Designing a minibinder against the bacterial ribonuclease P protein

The target is the protein component of bacterial ribonuclease P, the enzyme that trims the 5′ leader from precursor tRNA. The site spans a helix, the face of a sheet and nearby loops, where aromatic side chains lie among many arginines and lysines.

Target sequence: MSFKFSRARRIRTRTEFQYIYEHGRLYKDEYFRIFYVRTDPTEPGRLGLSISKKLGKAHVRNRLKRLIREGFRTHPELTAGLEMIVQPRSEALTLTSTQFSQRFVAALTALRAR

Starting binder, 64 residues: QDFEELLDEFFDLLERYQEVRRKKKNAKPIPIPDFLFELDDSDEEIAKMKEQMKKIREWLEENQ

Predicted complex (target, then binder):
Amino acid sequence: MSFKFSRARRIRTRTEFQYIYEHGRLYKDEYFRIFYVRTDPTEPGRLGLSISKKLGKAHVRNRLKRLIREGFRTHPELTAGLEMIVQPRSEALTLTSTQFSQRFVAALTALRAR
Amino acid sequence: QDFEELLDEFFDLLERYQEVRRKKKNAKPIPIPDFLFELDDSDEEIAKMKEQMKKIREWLEENQ
């Protein structure tokens, strides 16, 4: 059950990414670029990650992926009815893990209010 | 100009393109390349990005 639910909540294919870039809108702040489309508000959100290799080595990028996935998973009230591609910007590397998570939740809150 | 600045320019331009395209029902769309799935700063991928930006700018000049 949880494994199937996790797969249904991820955006993984190039075709899925292309759809969001073609039909979505851009949210941008100092730390994130987020492309998103609105879907049925009763459906759980779906998350794709697009992390520049320029941000660092694999362990740096994997840490950012984990923080984004955790923030997304733990805030369904902010992500329901959204399919999004999250791109951390280089300024996000200046943040501690706690600050990164706080700034990500702030970005989701601002995006939701649009 | 570094890679982060290039990404900002590209995605800002892409957003402008999508806004105009949605308003211009008769305008012929440009294909969106799939290289945006993984953001890579190799010379080849940077060249693809710049070529796409040129196509988007030309399209906007024709359709704005």

All structures and binding effects described here are computed predictions, and none was measured at the bench.

The binder's first helix lies across the target's sheet, while its short second helix and flanking loops reach toward target R14 and target S50 to K54. Each variant is made from the working design, the best so far, and compared with it. Target residues are always marked as such, and all others belong to the binder.

1. Problem: What does E4→Q + D8→T + F37→Y do to the starting design? Solution: It is predicted to be strongly deleterious, with no reliable placement on the target. In the first helix, E4 and D8 each form salt bridges with target R33 and R89, which neutral replacements cannot keep. F37, in the second helix, rests against target R12, T13, R14 and F17. Lost charge pairing is a plausible cause, though the added hydroxyl may also matter. The starting design stays.

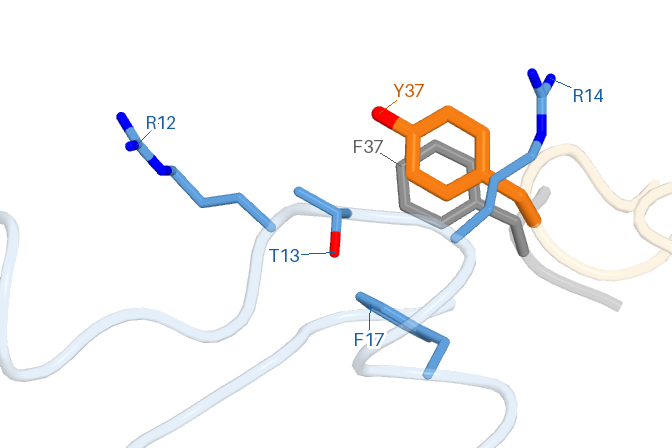
F37→Y overlaid on the earlier pose, with the old side chain gray, the new one orange and target R12, T13, R14 and F17 blue. Each close-up shows one of several predicted models, with close polar atoms joined by dashes; the discussion ignores those that don't recur across predictions.

2. Problem: How does E15→N + D40→E fare? Solution: The pair is predicted to be beneficial and enters the working design. N15, in the first helix, keeps the glutamate's contact with target L26 and its hydrogen bond to that backbone. In the loop, D40 only grazes target K53, whereas E40 lies against it and forms a salt bridge. The extra methylene probably supplies the reach, although neither mutation is tested alone.

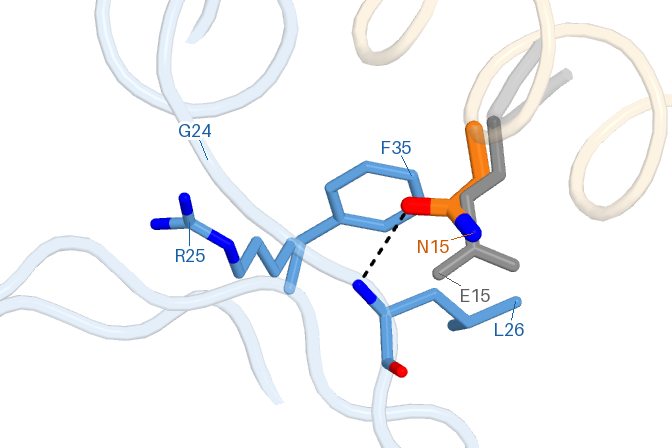
E15→N beside target G24, R25, L26 and F35.

3. Problem: What follows from L14→I + Q18→R? Solution: The result is computed to be highly unfavorable, and the variant is dropped without a dependable pose. In the working design's first helix, L14 touches target Y21 and F35, while Q18 hydrogen-bonds to the backbone of target Y21 and leans on target E22. A β-branched isoleucine or a long, charged arginine may fit this patch poorly.

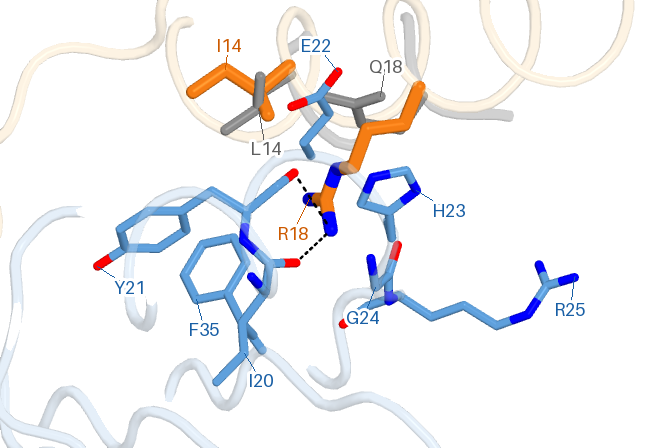
L14→I + Q18→R near target Y21, E22, G24 and F35.

4. Problem: What is the effect of L36→M + L39→M? Solution: It is predicted to be harmful, so both leucines stay. In the second helix, L36 sits against target Y21, but M36 merely brushes target F17 and S50. In the loop, M39 still meets target S50 and S52 but loses target Q87 and a backbone hydrogen bond with target K53. Flexible methionines may settle less snugly here, though the cost cannot be assigned to either one.

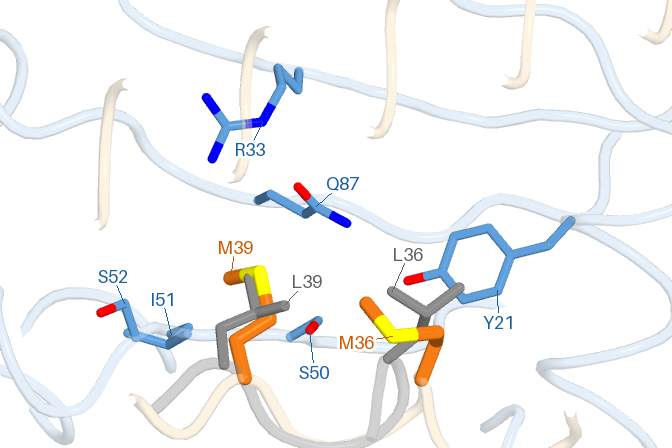
L36→M + L39→M among target Y21, S50, S52 and Q87.

5. Problem: How does L7→W + D8→Y + R22→L compare with the working design? Solution: It is predicted to be very harmful, yields no trustworthy complex and is discarded. L7 makes little contact with target R33, but D8 pairs with target R33 and R89. Farther along the first helix, R22 hydrogen-bonds to the backbone of target H23 and G24. The replacements probably sacrifice these polar links, and two new rings may add crowding.

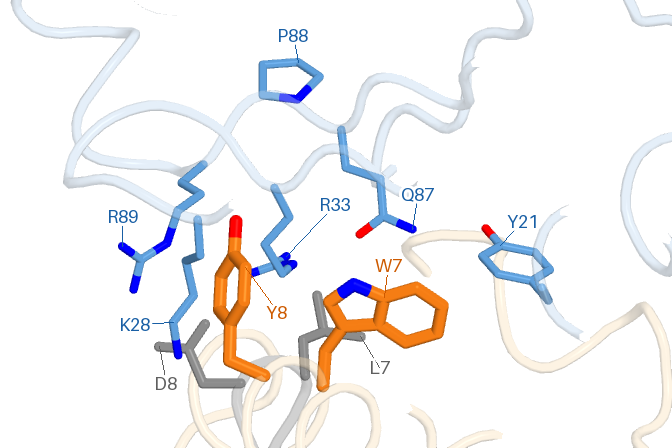
L7→W + D8→Y overlaid on the earlier pose, near target K28, R33, Q87 and R89.

6. Problem: What happens with Q18→E + E40→R? Solution: The variant is computed to be strongly unfavorable and is set aside, its position on the target uncertain. Glutamate cannot donate the hydrogen bond that Q18 offers the backbone of target Y21, and it brings negative charge near target E22. R40 replaces the salt-bridge partner of target K53 with another positive group. Repulsion at either spot could contribute.

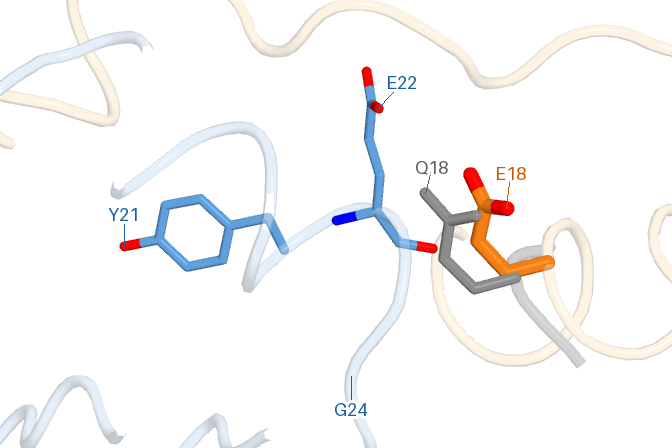
Q18→E beside target Y21, E22 and G24.

7. Problem: Where does F11→E + L14→I lead? Solution: The combination is predicted to be severely deleterious, gives no credible pose and is not kept. F11 sits midway along the first helix, against target Y21, R33, F35 and Q87, and L14 shares the two aromatic partners. Burying a carboxylate in place of the ring is likely to be costly, even near an arginine, but the isoleucine's share is unknown.

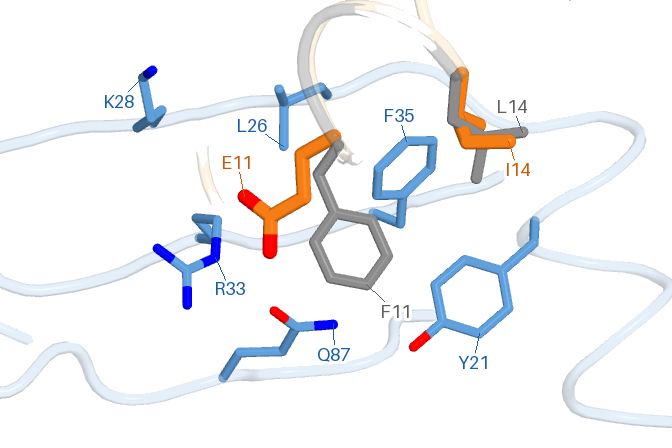
F11→E + L14→I overlaid on the earlier pose, with target Y21, R33, F35 and Q87.

8. Problem: What comes of F11→N + N15→V? Solution: Predicted to be very harmful, this variant cannot be placed reliably and is dropped. Asparagine seems too small and polar to cover target Y21 and F35 as F11 does. Valine has no side-chain group to reproduce the hydrogen bond from N15 to the backbone of target L26.

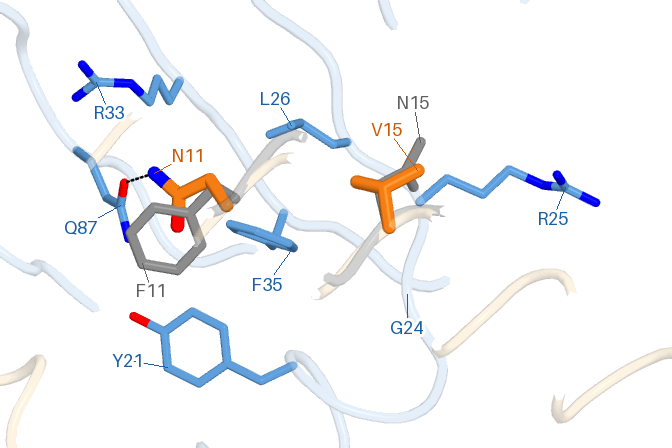
F11→N + N15→V near target Y21, L26, R33 and F35.

9. Problem: How does E4→L + I32→D turn out? Solution: It is computed to be far less favorable, with no settled pose, and the working design stands. Leucine cannot keep the salt bridges from E4 to target R33 and R89. The loop residue I32 hydrogen-bonds to target Q18 through its own backbone, as aspartate also could, so that contact does not explain any cost at position 32.

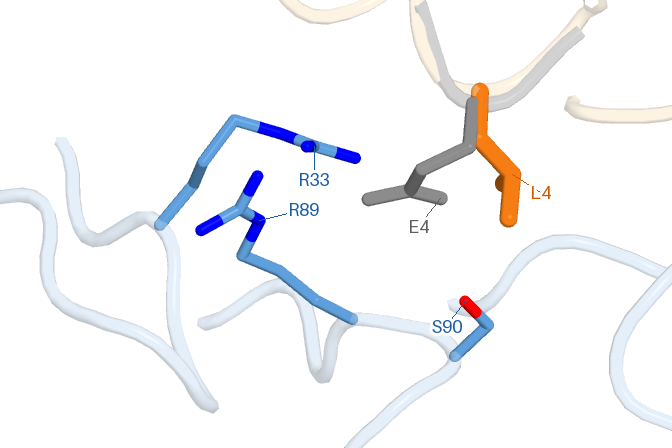
E4→L overlaid on the earlier pose, beside target R33, R89 and S90.

10. Problem: What does L39→N + D41→F change? Solution: The pair is predicted to be roughly neutral and is not adopted. L39 contacts target S50, S52 and Q87 and shares a backbone hydrogen bond with target K53. N39 instead hydrogen-bonds to target S50 and touches target I51. F41 trades the aspartate's salt bridge with target K54 for contact with target S52. Gains and losses in this loop may simply balance.

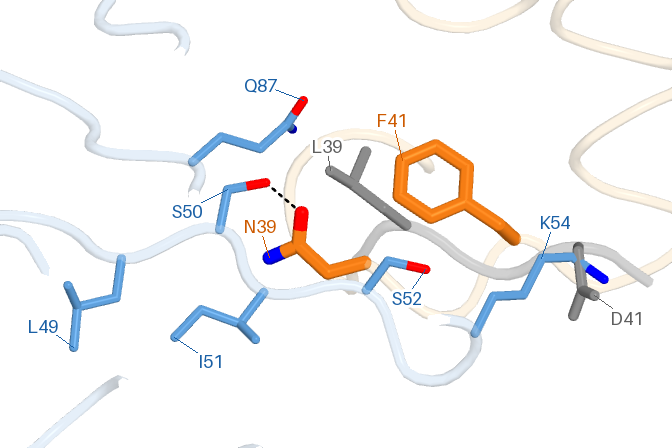
L39→N + D41→F among target S50, I51, S52 and K54.

11. Problem: What results from Q18→E + F37→L + E40→N? Solution: The set is predicted to be strongly deleterious, leaves the binding mode unresolved and is discarded. Position 18 again loses its donor to the backbone of target Y21. Leucine removes the ring that meets target R12, R14 and F17, and N40 has no charge to pair with target K53. Any of these could contribute.

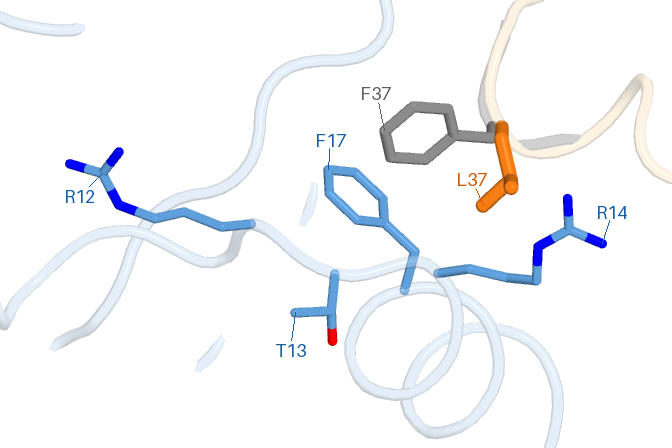
F37→L next to target R12, T13, R14 and F17.

12. Problem: How does the design respond to L7→D + D8→A? Solution: The change is predicted to be highly harmful, with no convincing pose, so it is left behind. Alanine removes the salt bridges from D8 to target R33 and R89. An acid at position 7, where leucine only skims target R33, does not compensate, perhaps because one step along a helix turns a side chain by about 100 degrees.

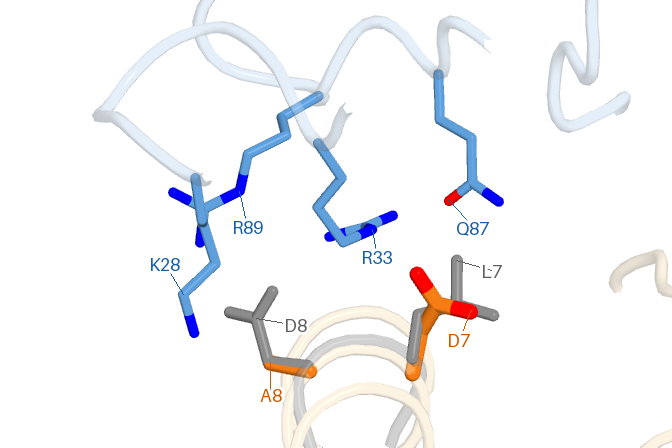
L7→D + D8→A overlaid on the earlier pose, with target K28, R33, Q87 and R89.

13. Problem: What is the outcome of Q18→E + L36→Y? Solution: It is computed to be very unfavorable, and the variant, lacking a reliable placement, is dropped. Both original residues engage target Y21, Q18 by a hydrogen bond to its backbone and L36 by packing. Tyrosine may be too bulky, but E18 recurs from variants 6 and 11, which casts suspicion on it without isolating it.

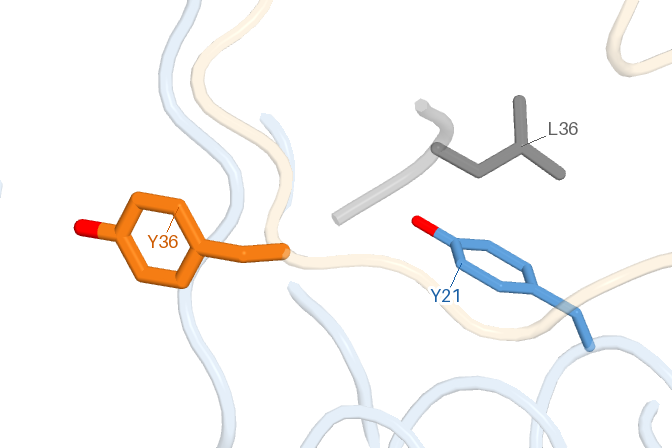
L36→Y overlaid on the earlier pose, beside target Y21.

14. Problem: How does R21→W + R22→N perform? Solution: This pair is predicted to be severely harmful and produces no dependable complex, so both arginines remain. From late in the first helix, R21 hydrogen-bonds to the backbone of target E22, and R22 to that of target H23 and G24. Asparagine would remove a like charge near target R25, but the arginines' long reach to the backbone appears to matter more.

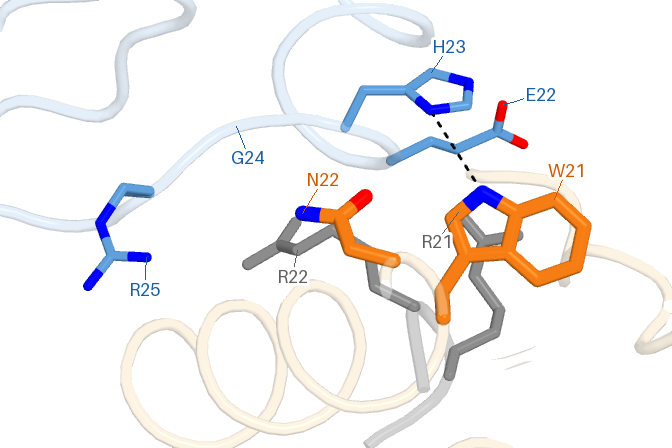
R21→W + R22→N along target E22, H23, G24 and R25.

15. Problem: What does F11→K + F37→Y bring? Solution: Its effect is predicted to be strongly deleterious, with the pose in doubt, and neither mutation is kept. Lysine puts a positive charge where F11 meets target Y21, F35 and the already positive target R33. Y37 adds a hydroxyl to the ring facing target R12, R14 and F17. As in variant 1, the tyrosine's effect cannot be separated from the accompanying change.

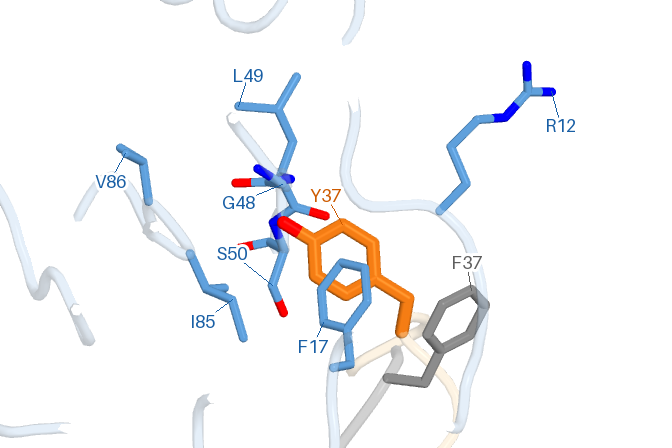
F37→Y overlaid on the earlier pose, near target R12, F17, S50 and I85.

16. Problem: What happens with Q18→N + E61→A? Solution: The variant is predicted to be helpful and becomes the working design. N18 gives up the glutamine's contact with target E22 but hydrogen-bonds to the backbone of both target Y21 and target G24, the latter a new partner. Position 61, in the third helix, has no lasting target contact before or after. The shorter amide is the likelier cause, though alanine might help by stabilizing its helix.

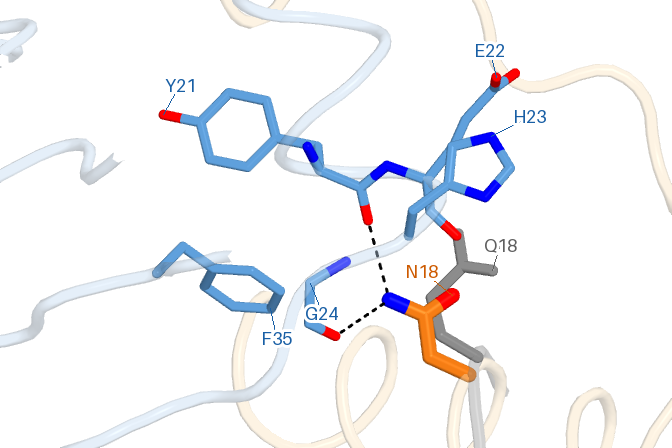
Q18→N beside target Y21, E22, H23 and G24.

17. Problem: How does N18→L + I32→F fare? Solution: It is computed to be strongly unfavorable and is not carried forward. L18 only grazes target Y21, E22 and G24, without the asparagine's hydrogen bonds. F32 still touches target E22 but loses the backbone hydrogen bond to target Q18. Elsewhere, E4 parts from target S90, R22 from target H23 and L39 from target S50, suggesting that the disturbance spreads across the interface.

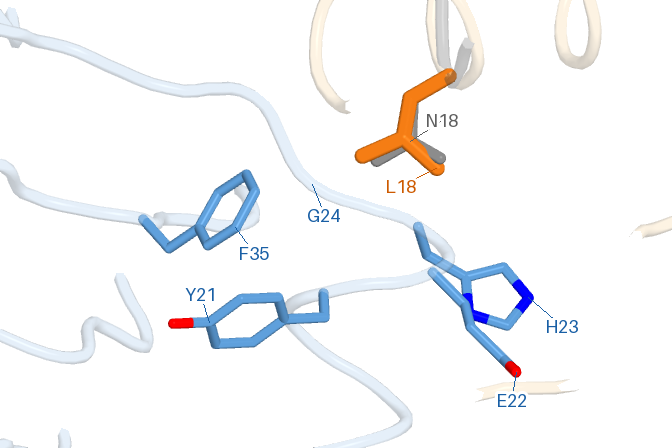
N18→L beside target Y21, E22, H23 and G24.

18. Problem: What follows from D34→A + F35→S + E62→K? Solution: The trio is predicted to be beneficial and joins the working design. In the second helix, A34 rests on target R14 as D34 does, and S35 brushes it where F35 has no consistent contact. Position 62 makes no steady contact in either form. Meanwhile, F37 shifts from target R14 to target Q18 and Y21, and N18 gains target E22, while L36 leaves target Y21 and E4 leaves target S90. The second helix may be reseating, but the mutated residues' own contacts do not explain the gain.

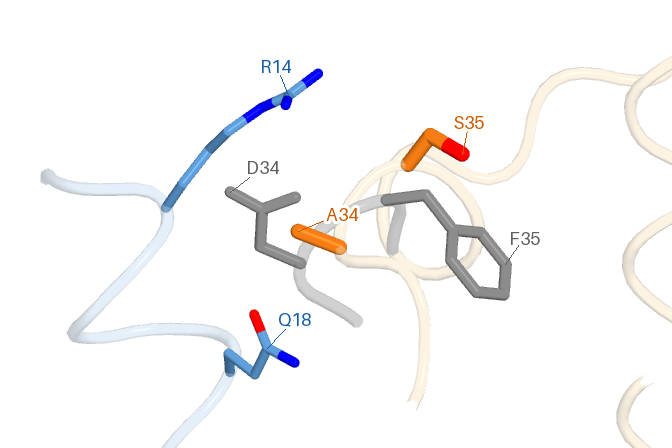
D34→A + F35→S near target R14 and Q18.

The best design overall is variant 18, which carries E15→N + Q18→N + D34→A + F35→S + D40→E + E61→A + E62→K. It is computed to be far more favorable than the start, and its interface is predicted with confidence.

Final sequence: QDFEELLDEFFDLLNRYNEVRRKKKNAKPIPIPASLFELEDSDEEIAKMKEQMKKIREWLAKNQ

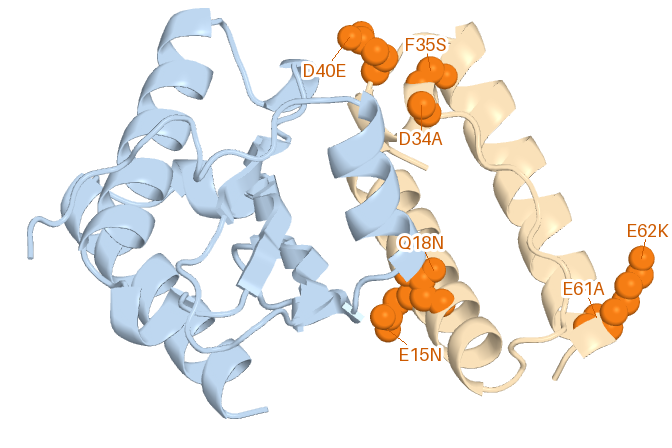
The whole final complex, with the target pale blue, the binder pale orange and side chains that differ from the start as orange spheres.

The predictions favor a binder whose first helix carries most of the interface. Acids at positions 4 and 8 pair with target R33 and R89, and the untested D12 pairs with target K28. An aromatic F11 and an aliphatic L14 cover target Y21 and F35. Short neutral amides at 15 and 18, followed by long arginines at 21 and 22, hydrogen-bond to the backbone between target Y21 and L26.

The second helix and the loop after it appear more adaptable. Small residues are accepted at 34 and 35, alongside a phenylalanine at 37 against target Q18 and Y21. Acids suit the basic rim, where E38 pairs with target R14 and D41 with target K54, although the latter bridge can be traded away.

The predictions argue against removing the acids at 4 and 8, putting polar or charged residues at 11, placing a charge or a leucine at 18, and replacing both arginines at 21 and 22. Because every variant combines mutations, these preferences are inferences about each position.